A nanobody against a Treponema Rrf2 family regulator

The surface this nanobody covered was a patchwork of helix, strand and loop, with hydrophobic side chains lying among charged ones. It belonged to an Rrf2 family transcriptional regulator from an unclassified Treponema. Every structure and every effect on binding here was computed, not measured.

The target sequence: MVSAGTKYGLRFAVELAIRWGEGPIDAASAAKKRGIPESYLRKIASALRKTGLVAADRGQAGGYRLNLPPSSISVLDIYDALETPGSVPAGKPDPVDACWESFERELRERLGGTSLEDIARSFPEGPSDWNI

The starting nanobody: QVQLVESGGGVVQAGGSLRLSCAASGSGVIINLMAWYRQAPGNVRRLVAAINQDGRIKNYEDSVRGRFTISRDNAENTVSLQMNSLKPEDTAIYYCNVPYDSLDTGSSYSSWGQGTQVTVSS

Predicted starting complex, target first:
Amino acid sequence: MVSAGTKYGLRFAVELAIRWGEGPIDAASAAKKRGIPESYLRKIASALRKTGLVAADRGQAGGYRLNLPPSSISVLDIYDALETPGSVPAGKPDPVDACWESFERELRERLGGTSLEDIARSFPEGPSDWNI
Amino acid sequence: QVQLVESGGGVVQAGGSLRLSCAASGSGVIINLMAWYRQAPGNVRRLVAAINQDGRIKNYEDSVRGRFTISRDNAENTVSLQMNSLKPEDTAIYYCNVPYDSLDTGSSYSSWGQGTQVTVSS
């Protein structure tokens, strides 16, 4: 299960991806555009900035931007920035725990196979040829 | 301000290996992301690989995945790029990059090294 904070964080990252190359993007504007509650915005921005994937600028041209091209940032990168991995209880793994670890591994493989560019291409305002 | 010094470039035959290194120096800045970019003649500078501070995030351009390995030594503030199975199309100037990001400074820009030439002969 993916937390609401992670889903909103992905929306934020995708908006930065849609507008890749336009310079810093106002966080409140991005949140309004993608339906992100303001109560989540500070935590999302802080977590993504800690990864180095998102940079924050101060001043009149302030805002947020991706530090890497959208094609190189996976959904897994966003998930790992915002989700706390499930802890394993102390002691030997139980077969039930091994089953859950297998499901999580499969999820991680799927998340790692989807880039921010892949998602951004589904939006009408996103360019289909970002490298031009 | 972070200063970046690349090393390890050179000329190698196709199929060969090179290891690039980049030392970052500067006062007290937490470096959240370090990256390698490359620029072939007549082309734009493109990401090759990136690694975050704790190494949990490693990003690679598709054409180098499985051949190149990025690694980082936080004690020495260095990032390395191990390049195996090199191809002529890997010929480029390779640049080290550290994004400069501070909410407290009022300005933000990337730090770049001077570049190191990698030439792969067929």

Numbering runs sequentially along each chain, not by an antibody scheme. At the outset, the binder's Leu33, Leu47 and Ala50 gathered around target Leu68, its CDR2 reached target Asp77, and its Asp101 formed a salt bridge with target Arg49. Each round altered the best design so far, the incumbent.

Applied to this starting binder, L33I and S107Y were predicted to be highly beneficial for binding. In CDR1, Ile33 lay against target Gly52 and Leu68, as leucine had, but branched closer to the backbone. In CDR3, Tyr107 reached target Asp57, where serine had lacked a steady partner. The pose shifted: binder Asn32 and Tyr37 met target Gly52 and Pro69, while binder Asn59 and Asp101 gave up some contacts. Both substitutions were kept, their separate contributions unresolved.

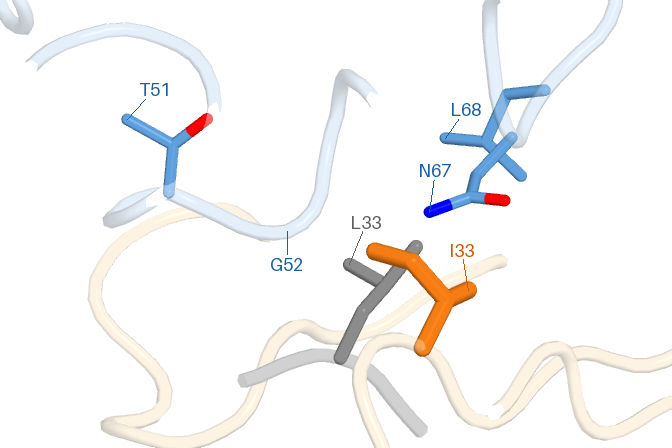
L33I beside target Gly52 and Leu68, with the old side chain gray, the new one orange and target residues blue. Throughout, dashed lines are the polar contacts of just the one model drawn; the text counts only contacts that most of the models share.

The predicted effect of I33N with G106W was severely detrimental. The variant could not be placed reliably on the target. Asparagine probably suited target Leu68 poorly, and tryptophan may have been too bulky where binder Gly106 had only grazed target Ala56 and Arg58. The incumbent stayed.

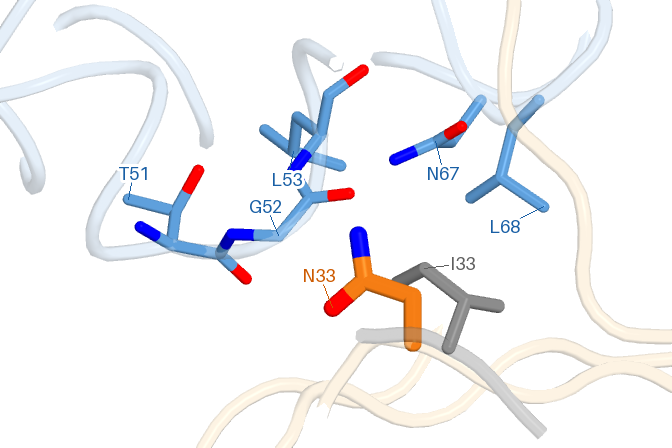
I33N laid onto the earlier pose, near target Gly52 and Leu68.

In the model, I57Y appeared to leave the nanobody better at binding. This CDR2 isoleucine had touched target Thr51, Leu53 and Asp77. Tyrosine exchanged Thr51 for target Leu68 and hydrogen-bonded to the backbone of target Ser72. A ring spanning the leucines with a polar tip plausibly outweighed the hydrogen bond lost between binder Asn59 and target Asp77. This became the incumbent.

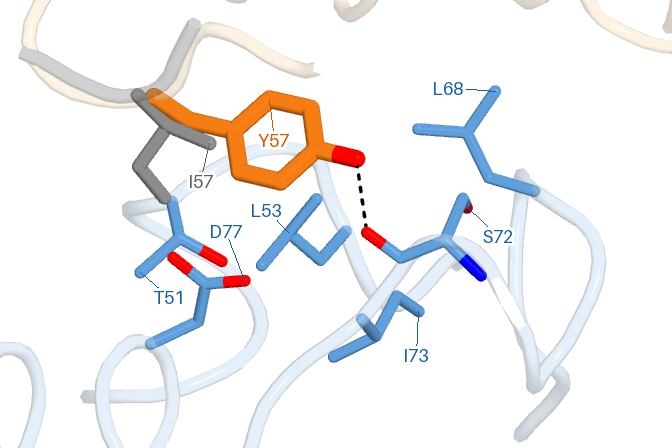
I57Y among target Leu53, Leu68, Ser72 and Asp77.

The variant carrying Y57S and S108N was expected to associate far less readily than the incumbent, and was dropped. No trustworthy arrangement emerged. Serine was presumably too short to replace the binder's tyrosine, while asparagine may have disturbed the backbone hydrogen bonds from binder Ser108 to target Asp57 and Arg65.

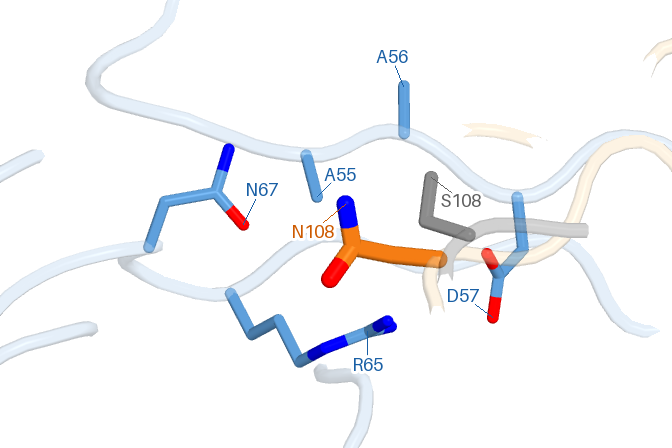
S108N laid onto the earlier pose, near target Ala56, Asp57 and Arg65.

Once I33A and Y107K were made, the modelled interaction was badly undermined. Again the binder's placement was uncertain. Alanine would offer target Leu68 less hydrophobic surface, and any attraction between lysine and target Asp57 evidently failed to rescue the pair. Neither was kept.

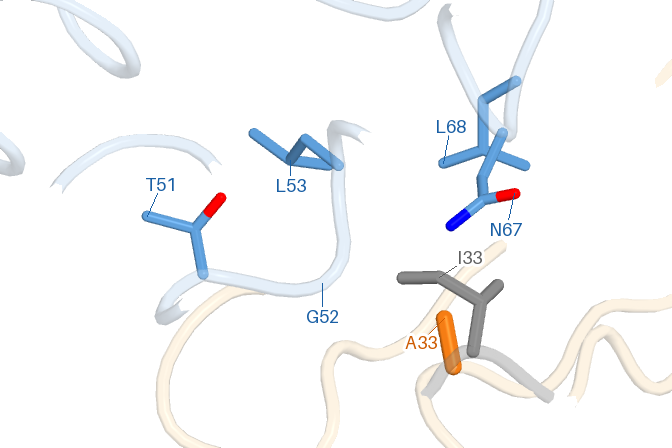
I33A laid onto the earlier pose, near target Gly52 and Leu68.

For Y107H alone, predicted affinity showed a steep decline from the incumbent. Tyrosine had rested on target Asp57, whereas histidine merely brushed it and target Arg58. Over in CDR2, binder Tyr57 lost its hydrogen bond to target Ser72, and binder Asn59 lost touch with that residue too. The change may therefore have altered how the whole nanobody sat. Tyrosine stayed.

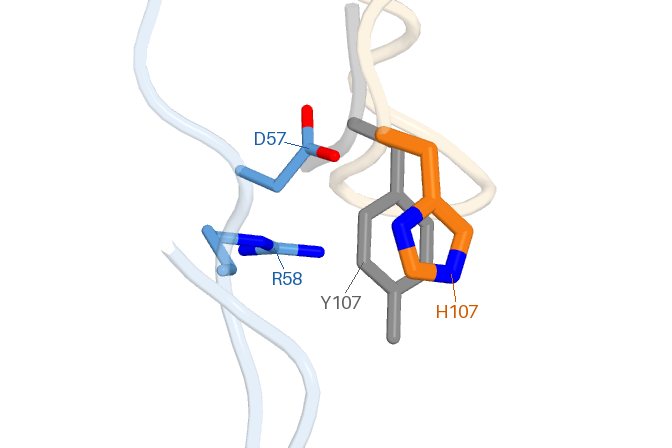
Y107H beside target Asp57 and Arg58.

Applied to the same incumbent, P99E was predicted to be neutral for binding. Glutamate lay against target Asn67 just as proline had, suggesting that this CDR3 position did not need proline's rigid ring and could accept a charge. It was not adopted.

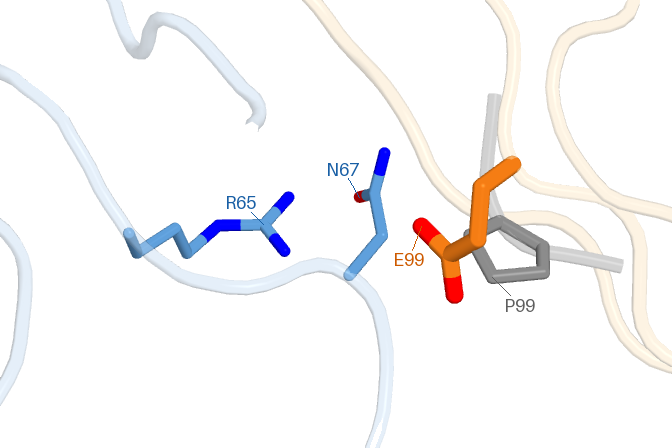
P99E beside target Arg65 and Asn67.

In the next round, the computed effect of Y57I with P99N was detrimental. Binder Asn99 still touched target Asn67, but Ile57 lost target Leu68 and the hydrogen bond to target Ser72, and binder Leu47 also left Leu68. Given the earlier gain from tyrosine alone, its removal was the likelier cause. The incumbent held.

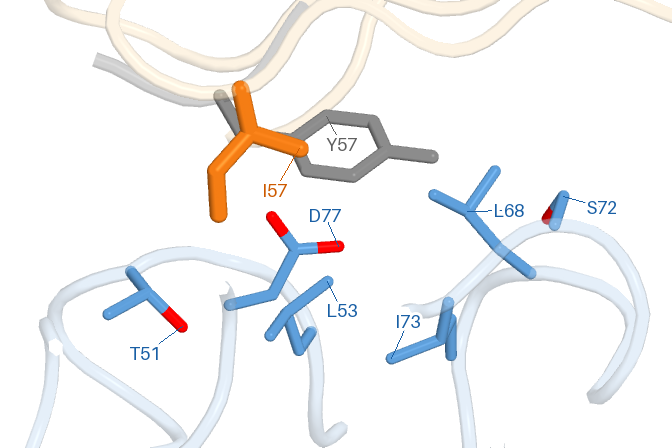
Y57I among target Leu53, Leu68, Ser72 and Asp77.

In the model, N52T with S108K appeared to leave the nanobody much worse at binding, and no dependable complex resulted. Binder Asn52 had hydrogen-bonded to the backbone of target Thr51, which the shorter threonine might not reach. Lysine would also bring positive charge near target Arg65. Either could have been responsible, and both were discarded.

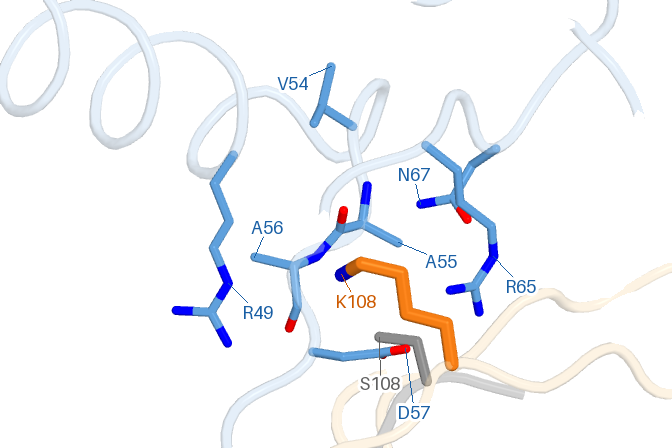
S108K laid onto the earlier pose, near target Ala55, Asp57 and Arg65.

The variant with Y57I and Y107R was expected to associate less readily than the incumbent, which remained in place. Binder Arg107 kept the contact with target Asp57 but formed no salt bridge. Binder Asn59 regained its hydrogen bond to target Asp77, yet Ile57 again missed target Leu68 and Ser72, and binder Leu47 again left Leu68. Losing Tyr57 might have been enough to explain the decline.

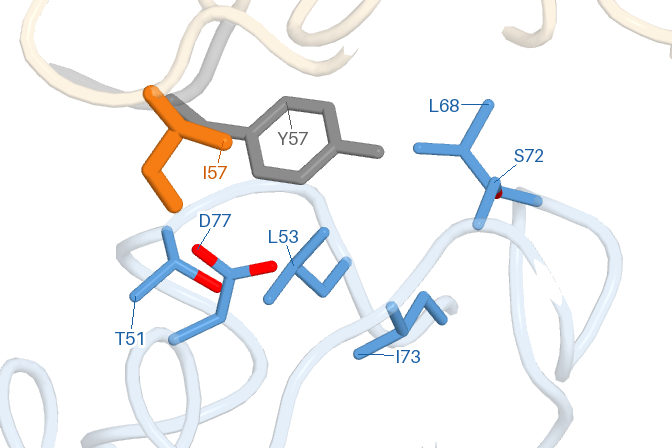
Y57I with target Thr51, Leu53, Leu68 and Ser72.

Once N59F and P99A were made, the predicted interaction was strengthened. Binder Phe59 lay against target Ser72 and binder Ala99 against target Asn67, the same partners as before, so the contacts did not explain the gain. The ring may have covered more surface, or alanine may have relaxed CDR3. Both went into the new incumbent.

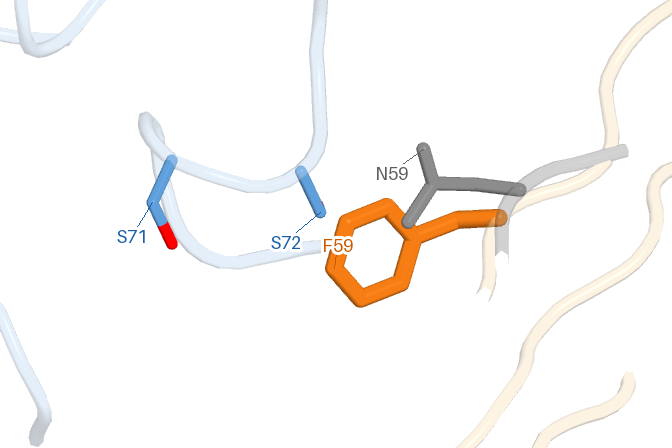
N59F beside target Ser71 and Ser72.

For S108F, computed affinity fell below the incumbent's. Binder Ser108 by now sat against target Ala55 and hydrogen-bonded to the backbone of target Ala56 through both its own backbone and its hydroxyl. Phenylalanine touched target Ala55 and Arg65 and made a backbone hydrogen bond to target Asp57, but forfeited the Ala56 bonds. Binder Gly106 and Tyr107 also lost target Arg49 and Arg58, respectively. The bulk probably displaced the loop along the target's strand, and serine was retained.

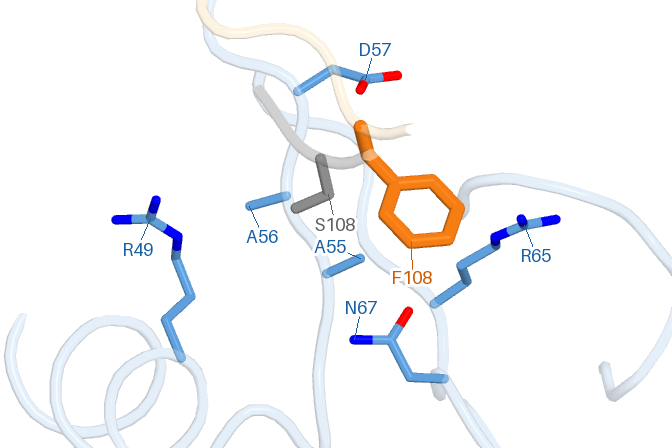
S108F among target Ala55, Ala56, Asp57 and Arg65.

Applied together, I33L and Y57I were predicted to be detrimental to binding. Binder Leu33 kept target Leu68 but lost target Gly52, while binder Ile57 traded target Leu68 and Ser72 for Thr51. Both reversions may have loosened the fit, though this round could not separate them. The incumbent stood.

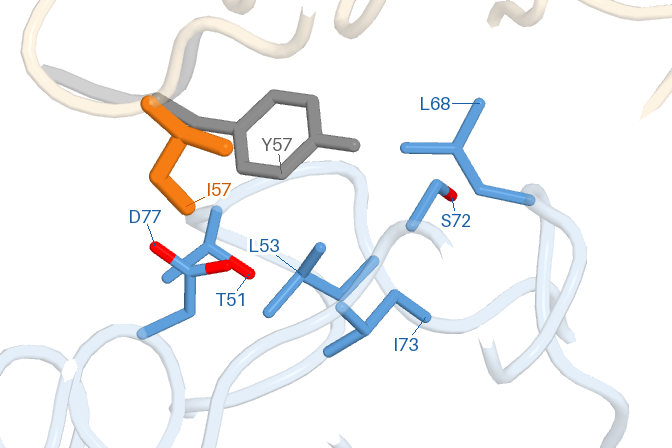
Y57I near target Thr51, Leu68, Ser72 and Asp77.

The predicted effect of Y107S was neutral, so tyrosine remained. Its ring had lain on target Asp57 and Arg58, whereas serine hydrogen-bonded to the Arg58 backbone. Binder Ser108 gained a backbone hydrogen bond to target Arg65, and binder Gly106 lost its bond to target Arg49. These exchanges seemingly balanced, in a way that histidine's had not. The result also hinted that L33I drove the first round's gain, although the surrounding design had since changed.

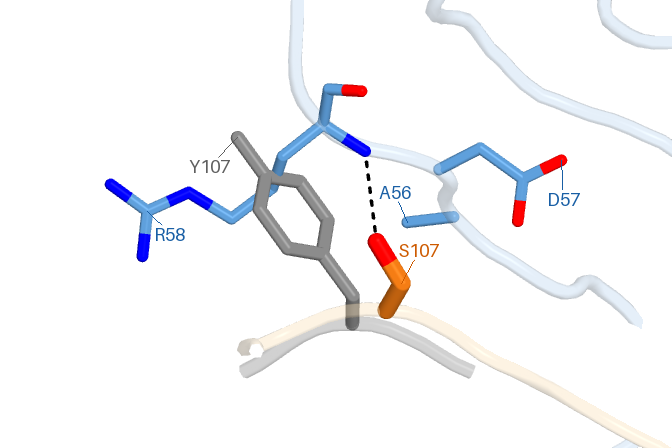
Y107S beside target Ala56, Asp57 and Arg58.

In the model, F59Y appeared to leave the nanobody no better or worse at binding. Either ring rested on target Ser72, and the added hydroxyl found no hydrogen-bonding partner on the target. Phenylalanine stayed.

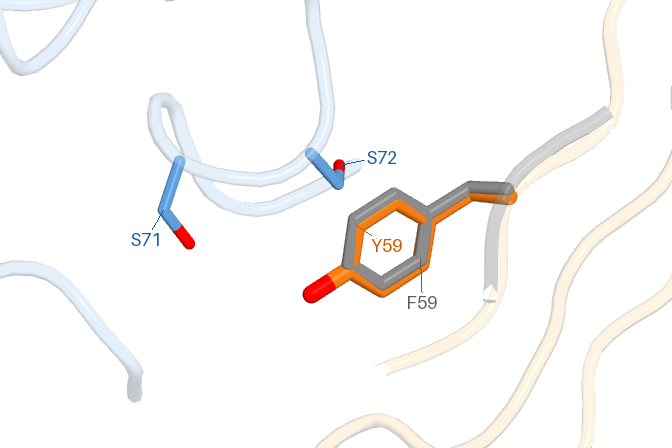
F59Y beside target Ser71 and Ser72.

The best design overall came from the eleventh round and carried L33I, I57Y, N59F, P99A and S107Y. It was predicted to bind far better than the starting nanobody, with a confidently modelled interface.

Its sequence: QVQLVESGGGVVQAGGSLRLSCAASGSGVIINIMAWYRQAPGNVRRLVAAINQDGRYKFYEDSVRGRFTISRDNAENTVSLQMNSLKPEDTAIYYCNVAYDSLDTGYSYSSWGQGTQVTVSS

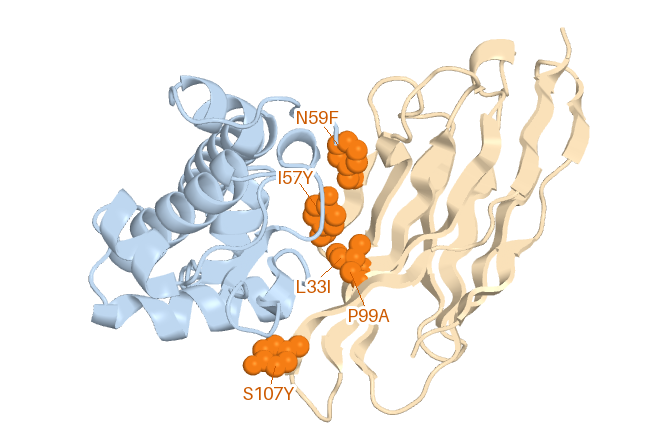
The whole final complex, with the target pale blue, the binder pale orange and side chains that differ from the start as orange spheres.

So what did this target want from a binder? The predictions favored hydrophobic cover over target Leu68, supplied by binder Ile33, Leu47, Ala50 and Tyr57. The clearest single preference was for that tyrosine, whose ring reached the target's leucines while its hydroxyl bonded to target Ser72. Binder position 59 did equally well with phenylalanine or tyrosine, although the benefit of a ring was seen only together with Ala99.

Among the polar contacts, the predictions favored a small serine at binder position 108, paired with the target's strand at Ala56. The best design also retained binder Asn52 against the target Thr51 backbone and binder Asp101 against target Arg49, though neither was tested alone. Binder position 99 tolerated glutamate, and position 107 accepted tyrosine or serine. The binder changes to avoid, by these predictions, were histidine at 107, bulk at 108, a shorter side chain at 57 and, on the evidence of paired substitutions only, a small or polar residue at 33.